Designing a minibinder against YjcQ

The site on YjcQ, a protein from Bacillota, poses a problem of mixed chemistry: its helices present leucines, isoleucines, valines and aromatic rings, interspersed with lysines and polar groups. A binder has to cover the greasy surface without stranding those polar groups away from water. Every structure here is computed, and each effect on binding comes from a calculation rather than an experiment.

Target sequence: MNQIEIRITILEDLYNQAITKGRIDVMISQELLDKFHSNNIDDNFIIFNLLYLEDKGFIEVNWGVQRRIFGITITSSGCDIVEFYKLGLSFNSLNKENKFETVLKQILNSGNEVIKNSAISLINLYLSKFIS

Starting binder sequence: SNFTKEDVEQLVLSGLQILIRFLEGEITAKEAKEELNYLRREAKENGASKESIEFVDAFEDFVDFVDAQ

In silico complex, binder last:
Amino acid sequence: MNQIEIRITILEDLYNQAITKGRIDVMISQELLDKFHSNNIDDNFIIFNLLYLEDKGFIEVNWGVQRRIFGITITSSGCDIVEFYKLGLSFNSLNKENKFETVLKQILNSGNEVIKNSAISLINLYLSKFIS
Amino acid sequence: SNFTKEDVEQLVLSGLQILIRFLEGEITAKEAKEELNYLRREAKENGASKESIEFVDAFEDFVDFVDAQ
Repeated sequence: MNQIEIRITILEDLYNQAITKGRIDVMISQELLDKFHSNNIDDNFIIFNLLYLEDKGFIEVNWGVQRRIFGITITSSGCDIVEFYKLGLSFNSLNKENKFETVLKQILNSGNEVIKNSAISLINLYLSKFIS
Repeated sequence: SNFTKEDVEQLVLSGLQILIRFLEGEITAKEAKEELNYLRREAKENGASKESIEFVDAFEDFVDFVDAQ
């Protein structure tokens, strides 16, 4: 798994816990940790990606000493990125290569806040139009 | 090169704005796809890579997905 895949997978895990458990102060699921470890992604690489996501404002981490994690909260911006990614998965239901994953990866890594905010606006507009 | 990083960023932003106008009801799915086609043609003429054009292809797929709802 590359760094972009790791970041999206973490956000998706936290998002799913938020919507299914009604809690936003959670840990990375044991299932996901086991998946990472089986792919030779050790805890240092996981921590690196959590720091990245926190710096971008997609999560808030309650850090203890020596980078111990007491809780992780996905932010509204993090939720919006997951929803954008899920739109791409809907296209992938046709067993085709999902071009939205490419777009989402570029948004997560671009460093261009205008592009990122426009993508979040698109997701919010889509959700407001079809859920409310 | 003909197509800089800034040109790619402008391409992506232009495509996202087309999608926003489409979801707002300002333009139809047909009109959105016409604007995306113009954007694709312009990018190709200015030397955009295949990878850069794939952003436009993904945006067109989004229009088709929403229109089918």

The binder has 69 residues, so any higher residue number belongs to the target. Its helix 1 lies along the target stretch from N112 to K129, while helix 3 meets F91, K99, F100 and V103. Each variant is built on, and compared with, the best design so far, called the reference.

Variant 1 swaps L to N at position 16, in helix 1, where the leucine rests against target S118 and A119. Predicted affinity falls sharply. The model cannot place the binder with confidence, so there are no new contacts to read. Asparagine is close to leucine in size, but its amide needs hydrogen-bond partners, and burying it without them is probably costly.

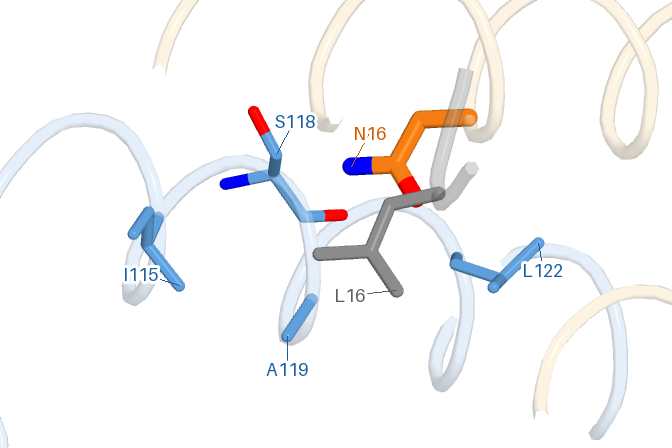
L to N at binder position 16 near I115, S118, A119 and L122, with the old side chain gray, the new one orange and target residues blue. Only one of the repeated predictions is pictured each time, with dashes for its possible hydrogen bonds; the text follows the consensus of the predictions, so the two can differ.

Variant 2 combines I to K at position 20 with A to G at position 58. The isoleucine touches target L122 and L125, and the alanine, in helix 3, touches K99. This variant is predicted to bind better and becomes the reference. K20 keeps both leucine contacts, adds S121, and hydrogen-bonds to the side chain and backbone of S118, while G58 only grazes the target. Binder V12 and F55 now reach I107, and D57 forms a salt bridge with K99. Lysine's greasy stem and polar tip may suit this mixed patch, and glycine may let helix 3 settle closer, but neither swap can be credited alone.

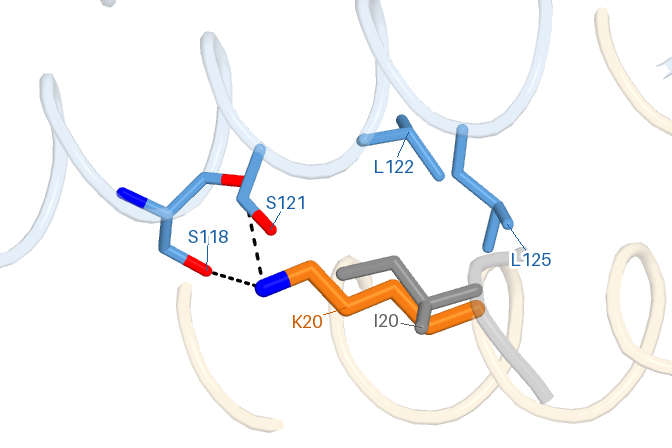
I to K at binder position 20, with target S118, S121, L122 and L125.

Variant 3 swaps V to F at position 12, where the valine of helix 1 contacts target I107 and I115. Predicted affinity falls. The ring keeps I115 and reaches V103 and Q106, but I107 loses contact with this position and with binder F55 and F59. In these surroundings, the extra bulk seems to disturb its neighbours' fit.

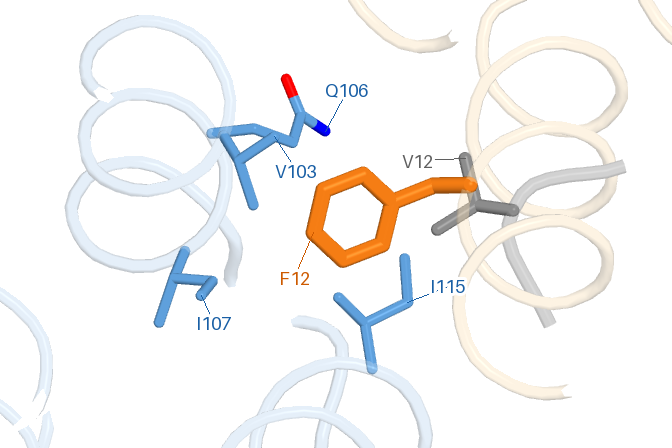
V to F at binder position 12, with target V103, Q106, I107 and I115.

Variant 4 changes F to W at position 55, a helix 3 residue lying against target V103 and I107. By the model, it is less likely to bind. Tryptophan retains only V103, and the salt bridge to K99 passes from binder D57 to E54. The larger ring may be too wide to sit where phenylalanine does.

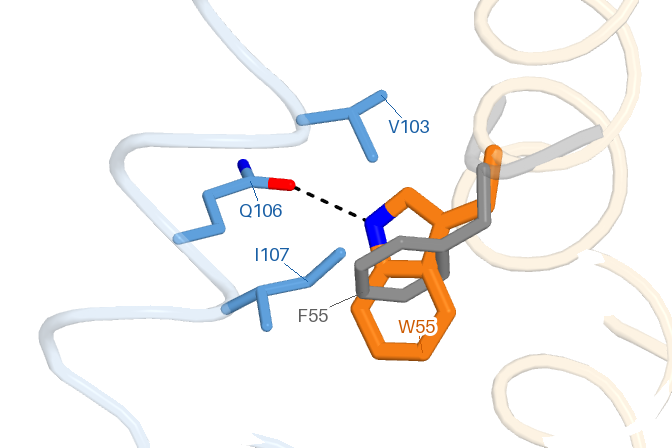
F to W at binder position 55, with target V103, Q106 and I107.

Variant 5 swaps F to M at position 65, late in helix 3, where the ring touches target L87, F91 and L94. Predicted affinity rises, and methionine is carried into the new reference. It contacts only F91, so the contacts alone do not explain the gain. A flexible, unbranched side chain may adapt to this surface more easily than a rigid ring.

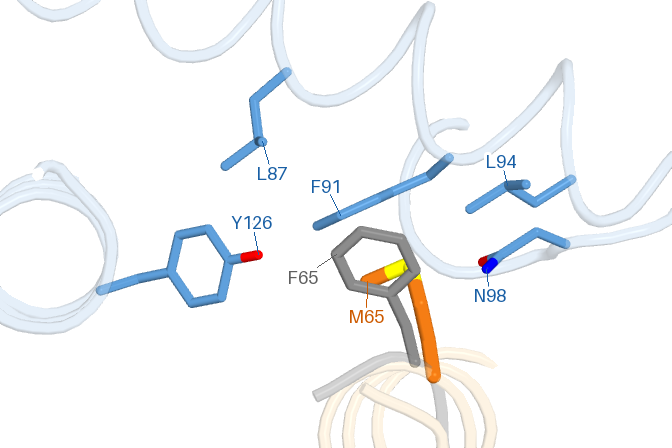
F to M at binder position 65, with target L87, F91, L94, N98 and Y126.

Variant 6 swaps F to L at position 62, where the helix 3 phenylalanine meets target F100 and Y126. It is predicted to bind much worse, and no reliable bound arrangement emerges. With the rest of the binder unchanged, the smaller leucine may leave the space by those rings underfilled.

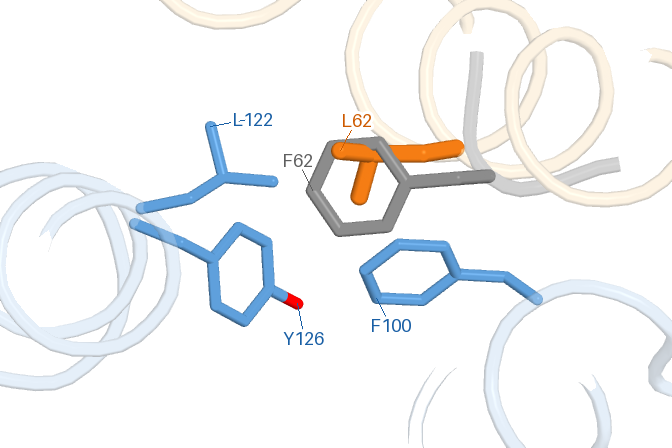
F to L at binder position 62, with target F100, L122 and Y126.

Variant 7 pairs V to F at position 12 with D to Q at position 61. The valine touches target I107 and I115, and the aspartate, in helix 3, hydrogen-bonds to the backbone of K99. Predicted affinity falls steeply. F12 contacts V103, Q106, I107 and I115, and Q61 touches F91 and K99 and bonds to the backbone of E97, K99 and F100. However, binder F55 and F59 lose I107, and F59 also loses F100. Attractive local contacts may be coming at the expense of helix 3's overall fit.

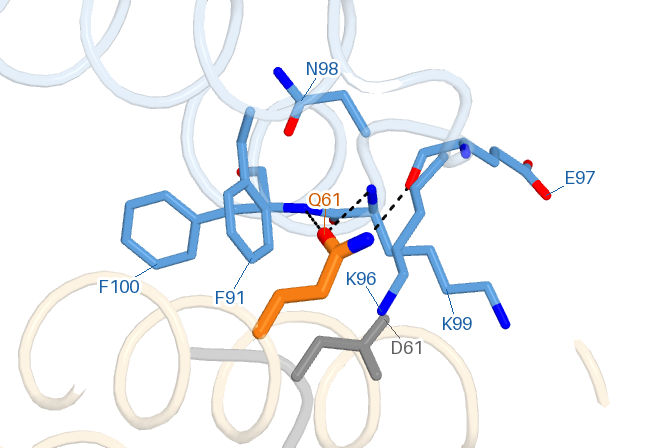
D to Q at binder position 61, with target F91 and the stretch from K96 to F100.

Variant 8 makes three swaps: E to K at position 24, D to Q at position 61 and F to L at position 62. In the reference, these residues contact target L125, the K99 backbone, and F100 and Y126, respectively. The variant is far less likely to bind, by the model. K24 still touches L125, Q61 again bonds to the backbone of E97, K99 and F100, and L62 meets F91, F100 and Y126. Binder Q69 loses a hydrogen bond to Y126, but the contacts offer little to explain so large a drop.

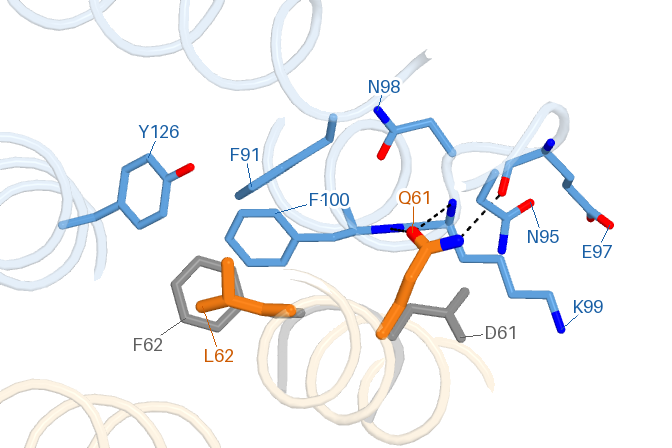
D to Q at binder position 61 and F to L at position 62, with target residues including F91, E97, K99, F100 and Y126.

Variant 9 swaps E to R at position 24 and G to A at position 58. The glutamate lies against target L125, and the glycine skims K99, F100 and V103. It is predicted to bind worse. R24 keeps L125 and A58 presses on K99 and V103, while binder F55 and F59 lose I107 and D61 loses its backbone hydrogen bond. The restored methyl group may hold helix 3 away, which agrees with variant 2, although the charge reversal could also contribute.

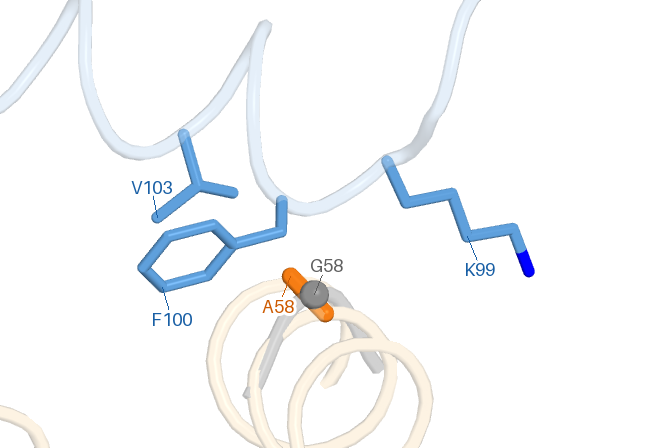
G to A at binder position 58, with target K99, F100 and V103.

Variant 10 changes D to Y at position 57, where the aspartate forms the salt bridge with target K99. Predicted affinity falls a long way, and the model finds no trustworthy placement. Tyrosine both removes the negative charge and adds a large ring, and either could be responsible.

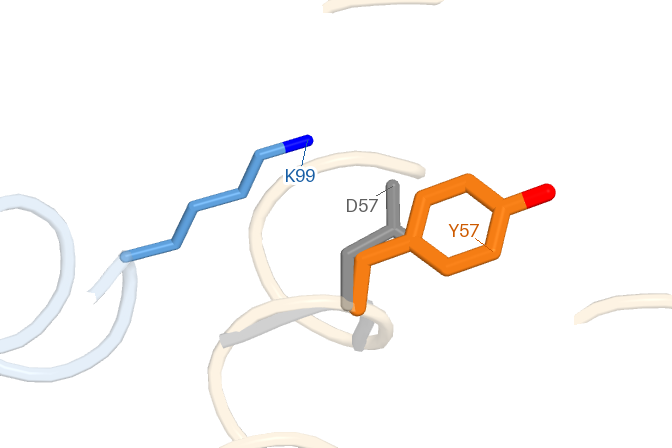
D to Y at binder position 57, with target K99.

Variant 11 tries V to F at position 12 alone, now with M65 present; the valine still contacts target I107 and I115. This design is predicted to bind much worse. F12 touches V103 and I115, and although binder L23 gains a backbone hydrogen bond to K129, F55 loses I107 and F59 loses F100. Again the ring appears to unsettle helix 3.

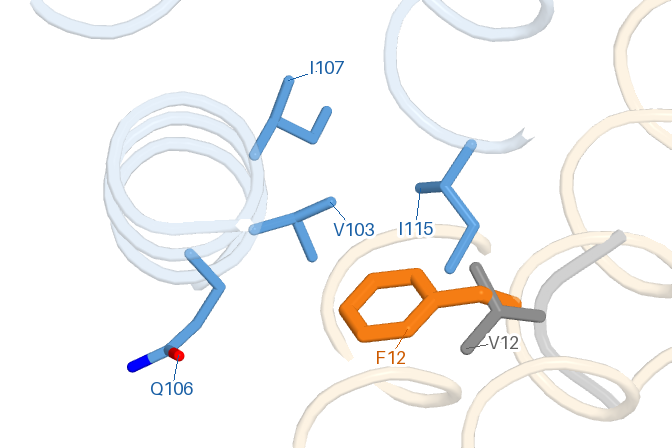
V to F at binder position 12, with target V103, Q106, I107 and I115.

Variant 12 combines V to I at position 12, D to S at position 57 and M to F at position 65. The valine touches target I107 and I115, the aspartate pairs with K99, and the methionine meets F91. Predicted affinity falls. I12 keeps the valine's partners, S57 hardly reaches K99, whose salt bridge moves to binder E54, and F65 contacts F91, L94 and Y126. Variant 5 makes the returning ring a suspect, but the three effects cannot be separated.

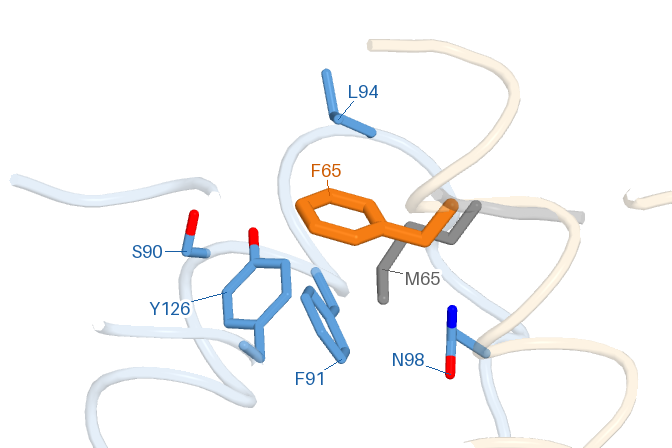
M to F at binder position 65, with target S90, F91, L94, N98 and Y126.

Variant 13 swaps E to P at position 9, L to M at position 13 and F to M at position 59. The glutamate hydrogen-bonds to target N112 and touches I115, the leucine covers V114 and I115, and the phenylalanine meets F100, V103 and I107. By the model, binding becomes much less likely, and the complex is too uncertain to inspect. Proline cannot make glutamate's hydrogen bond and tends to disrupt helices, so it is a plausible cause, though either methionine may share the blame.

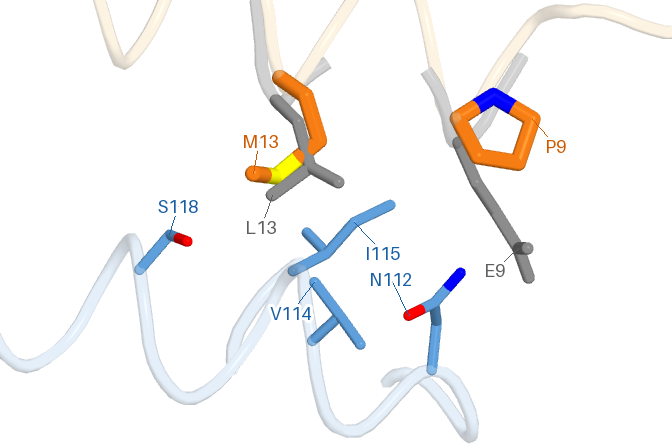
L to M at binder position 13 and E to P at position 9, with target N112, V114, I115 and S118.

Variant 14 brings together V to F at position 12, D to Q at position 61 and F to L at position 62. The old residues contact target I107 and I115, the K99 backbone, and F100 and Y126, respectively. Predicted affinity rises, and all three swaps enter the reference. F12 spans V103, Q106, I107 and I115. Q61 hydrogen-bonds to N92 and to the backbone of E97, K99 and F100. L62 sits among F84, F100, V103 and Y126, with a backbone hydrogen bond to Y126. Binder L16 gains L122 and L19 gains Y126, although F55 loses I107 and F59 loses F100.

The only difference from variant 7 is leucine at position 62, yet that swap alone lowers predicted affinity in variant 6. One reading is that added bulk at position 12 and reduced bulk at position 62 compensate, letting the binder reseat. Swaps that are each unfavorable in one setting can be favorable together.

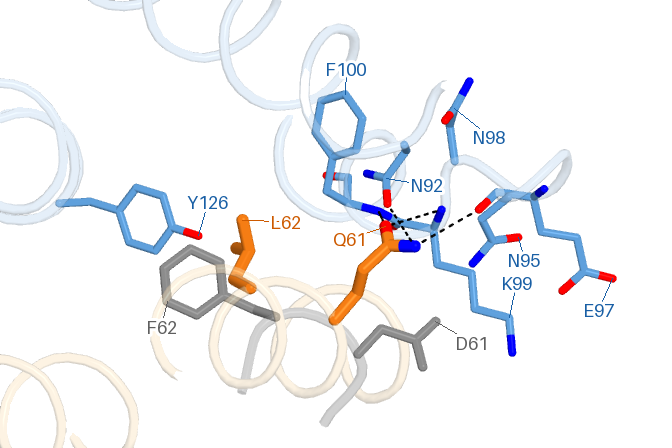
D to Q at binder position 61 and F to L at position 62, with target residues including N92, E97, K99, F100 and Y126.

Variant 15 swaps M to F at position 65, where methionine now touches target G88, F91 and Y126. It is predicted to bind worse. The ring keeps F91 and gains F100 but gives up the others, and helix 1 loses contacts with N112, L122 and Y126. This mirrors variant 5 and supports the idea that a flexible side chain fits better here.

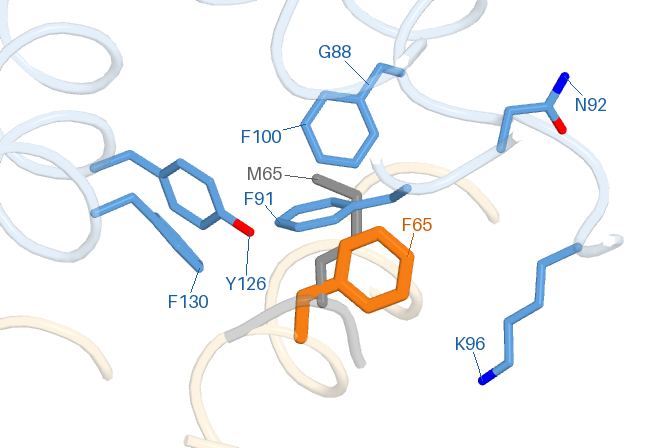
M to F at binder position 65, with target residues including G88, F91, F100 and Y126.

Variant 16 changes F to Y at position 55, where the ring lies against target T102, V103 and Q106. Predicted affinity is essentially unchanged, and the reference stays. Tyrosine hydrogen-bonds to Q106 but loses V103, while binder L16 loses S118 and E54 no longer rests against T102. The polar gain perhaps just offsets the lost packing.

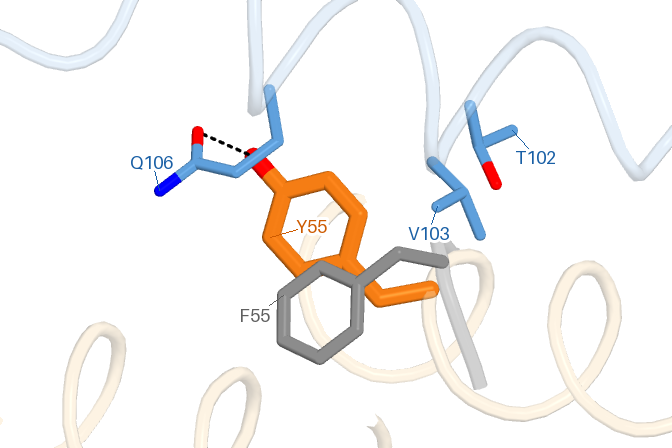
F to Y at binder position 55, with target T102, V103 and Q106.

Variant 17 swaps F to L at position 59 and L to T at position 62. The phenylalanine touches target V103, and the leucine contacts F84, F100, V103 and Y126. Predicted affinity falls sharply, with no dependable model of the complex. Shrinking both residues probably hollows out the greasy face of helix 3, and threonine also brings a hydroxyl into it.

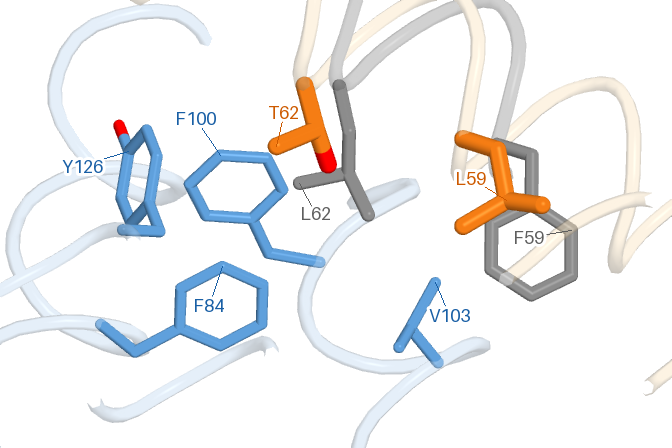
L to T at binder position 62 and F to L at position 59, with target F84, F100, V103 and Y126.

The best design overall is variant 14, which differs from the start by F12, K20, G58, Q61, L62 and M65. Its interface is modelled with confidence, and it is predicted to bind far better than the starting binder.

Final binder sequence: SNFTKEDVEQLFLSGLQILKRFLEGEITAKEAKEELNYLRREAKENGASKESIEFVDGFEQLVDMVDAQ

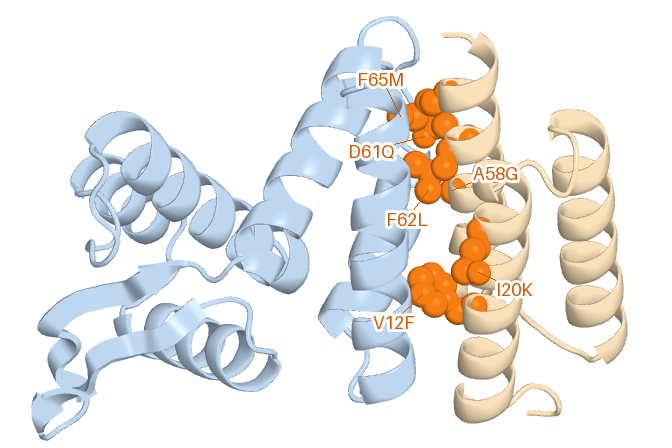
The whole final complex, with the target pale blue, the binder pale orange and side chains that differ from the start as orange spheres.

The predictions favor a binder with a continuous hydrophobic face and polar contacts at its edges. On helix 1, leucines at positions 13, 16, 19 and 23 cover the target from V114 to Y126, and E9 bonds to N112. K20 lies against L122, though its earlier bonds to S118 do not persist. On helix 3, the favored pattern is phenylalanine or tyrosine at position 55, phenylalanine at 59 against V103, and flexible methionine at 65 against F91. Glycine at 58 and aspartate at 57, beside K99, accompany every improved design. Phenylalanine at 12, glutamine at 61 reaching the target backbone, and leucine at 62 near F100 and Y126 are favored as a set.

The predictions argue against asparagine at position 16, tryptophan at 55, tyrosine at 57 and phenylalanine at 65. On less direct evidence, they also disfavor proline at 9 and shrinking positions 59 and 62 together. Above all, they discourage enlarging position 12 or shrinking position 62 in isolation, because this target appears to reward the joint fit of both helices more than any single added contact.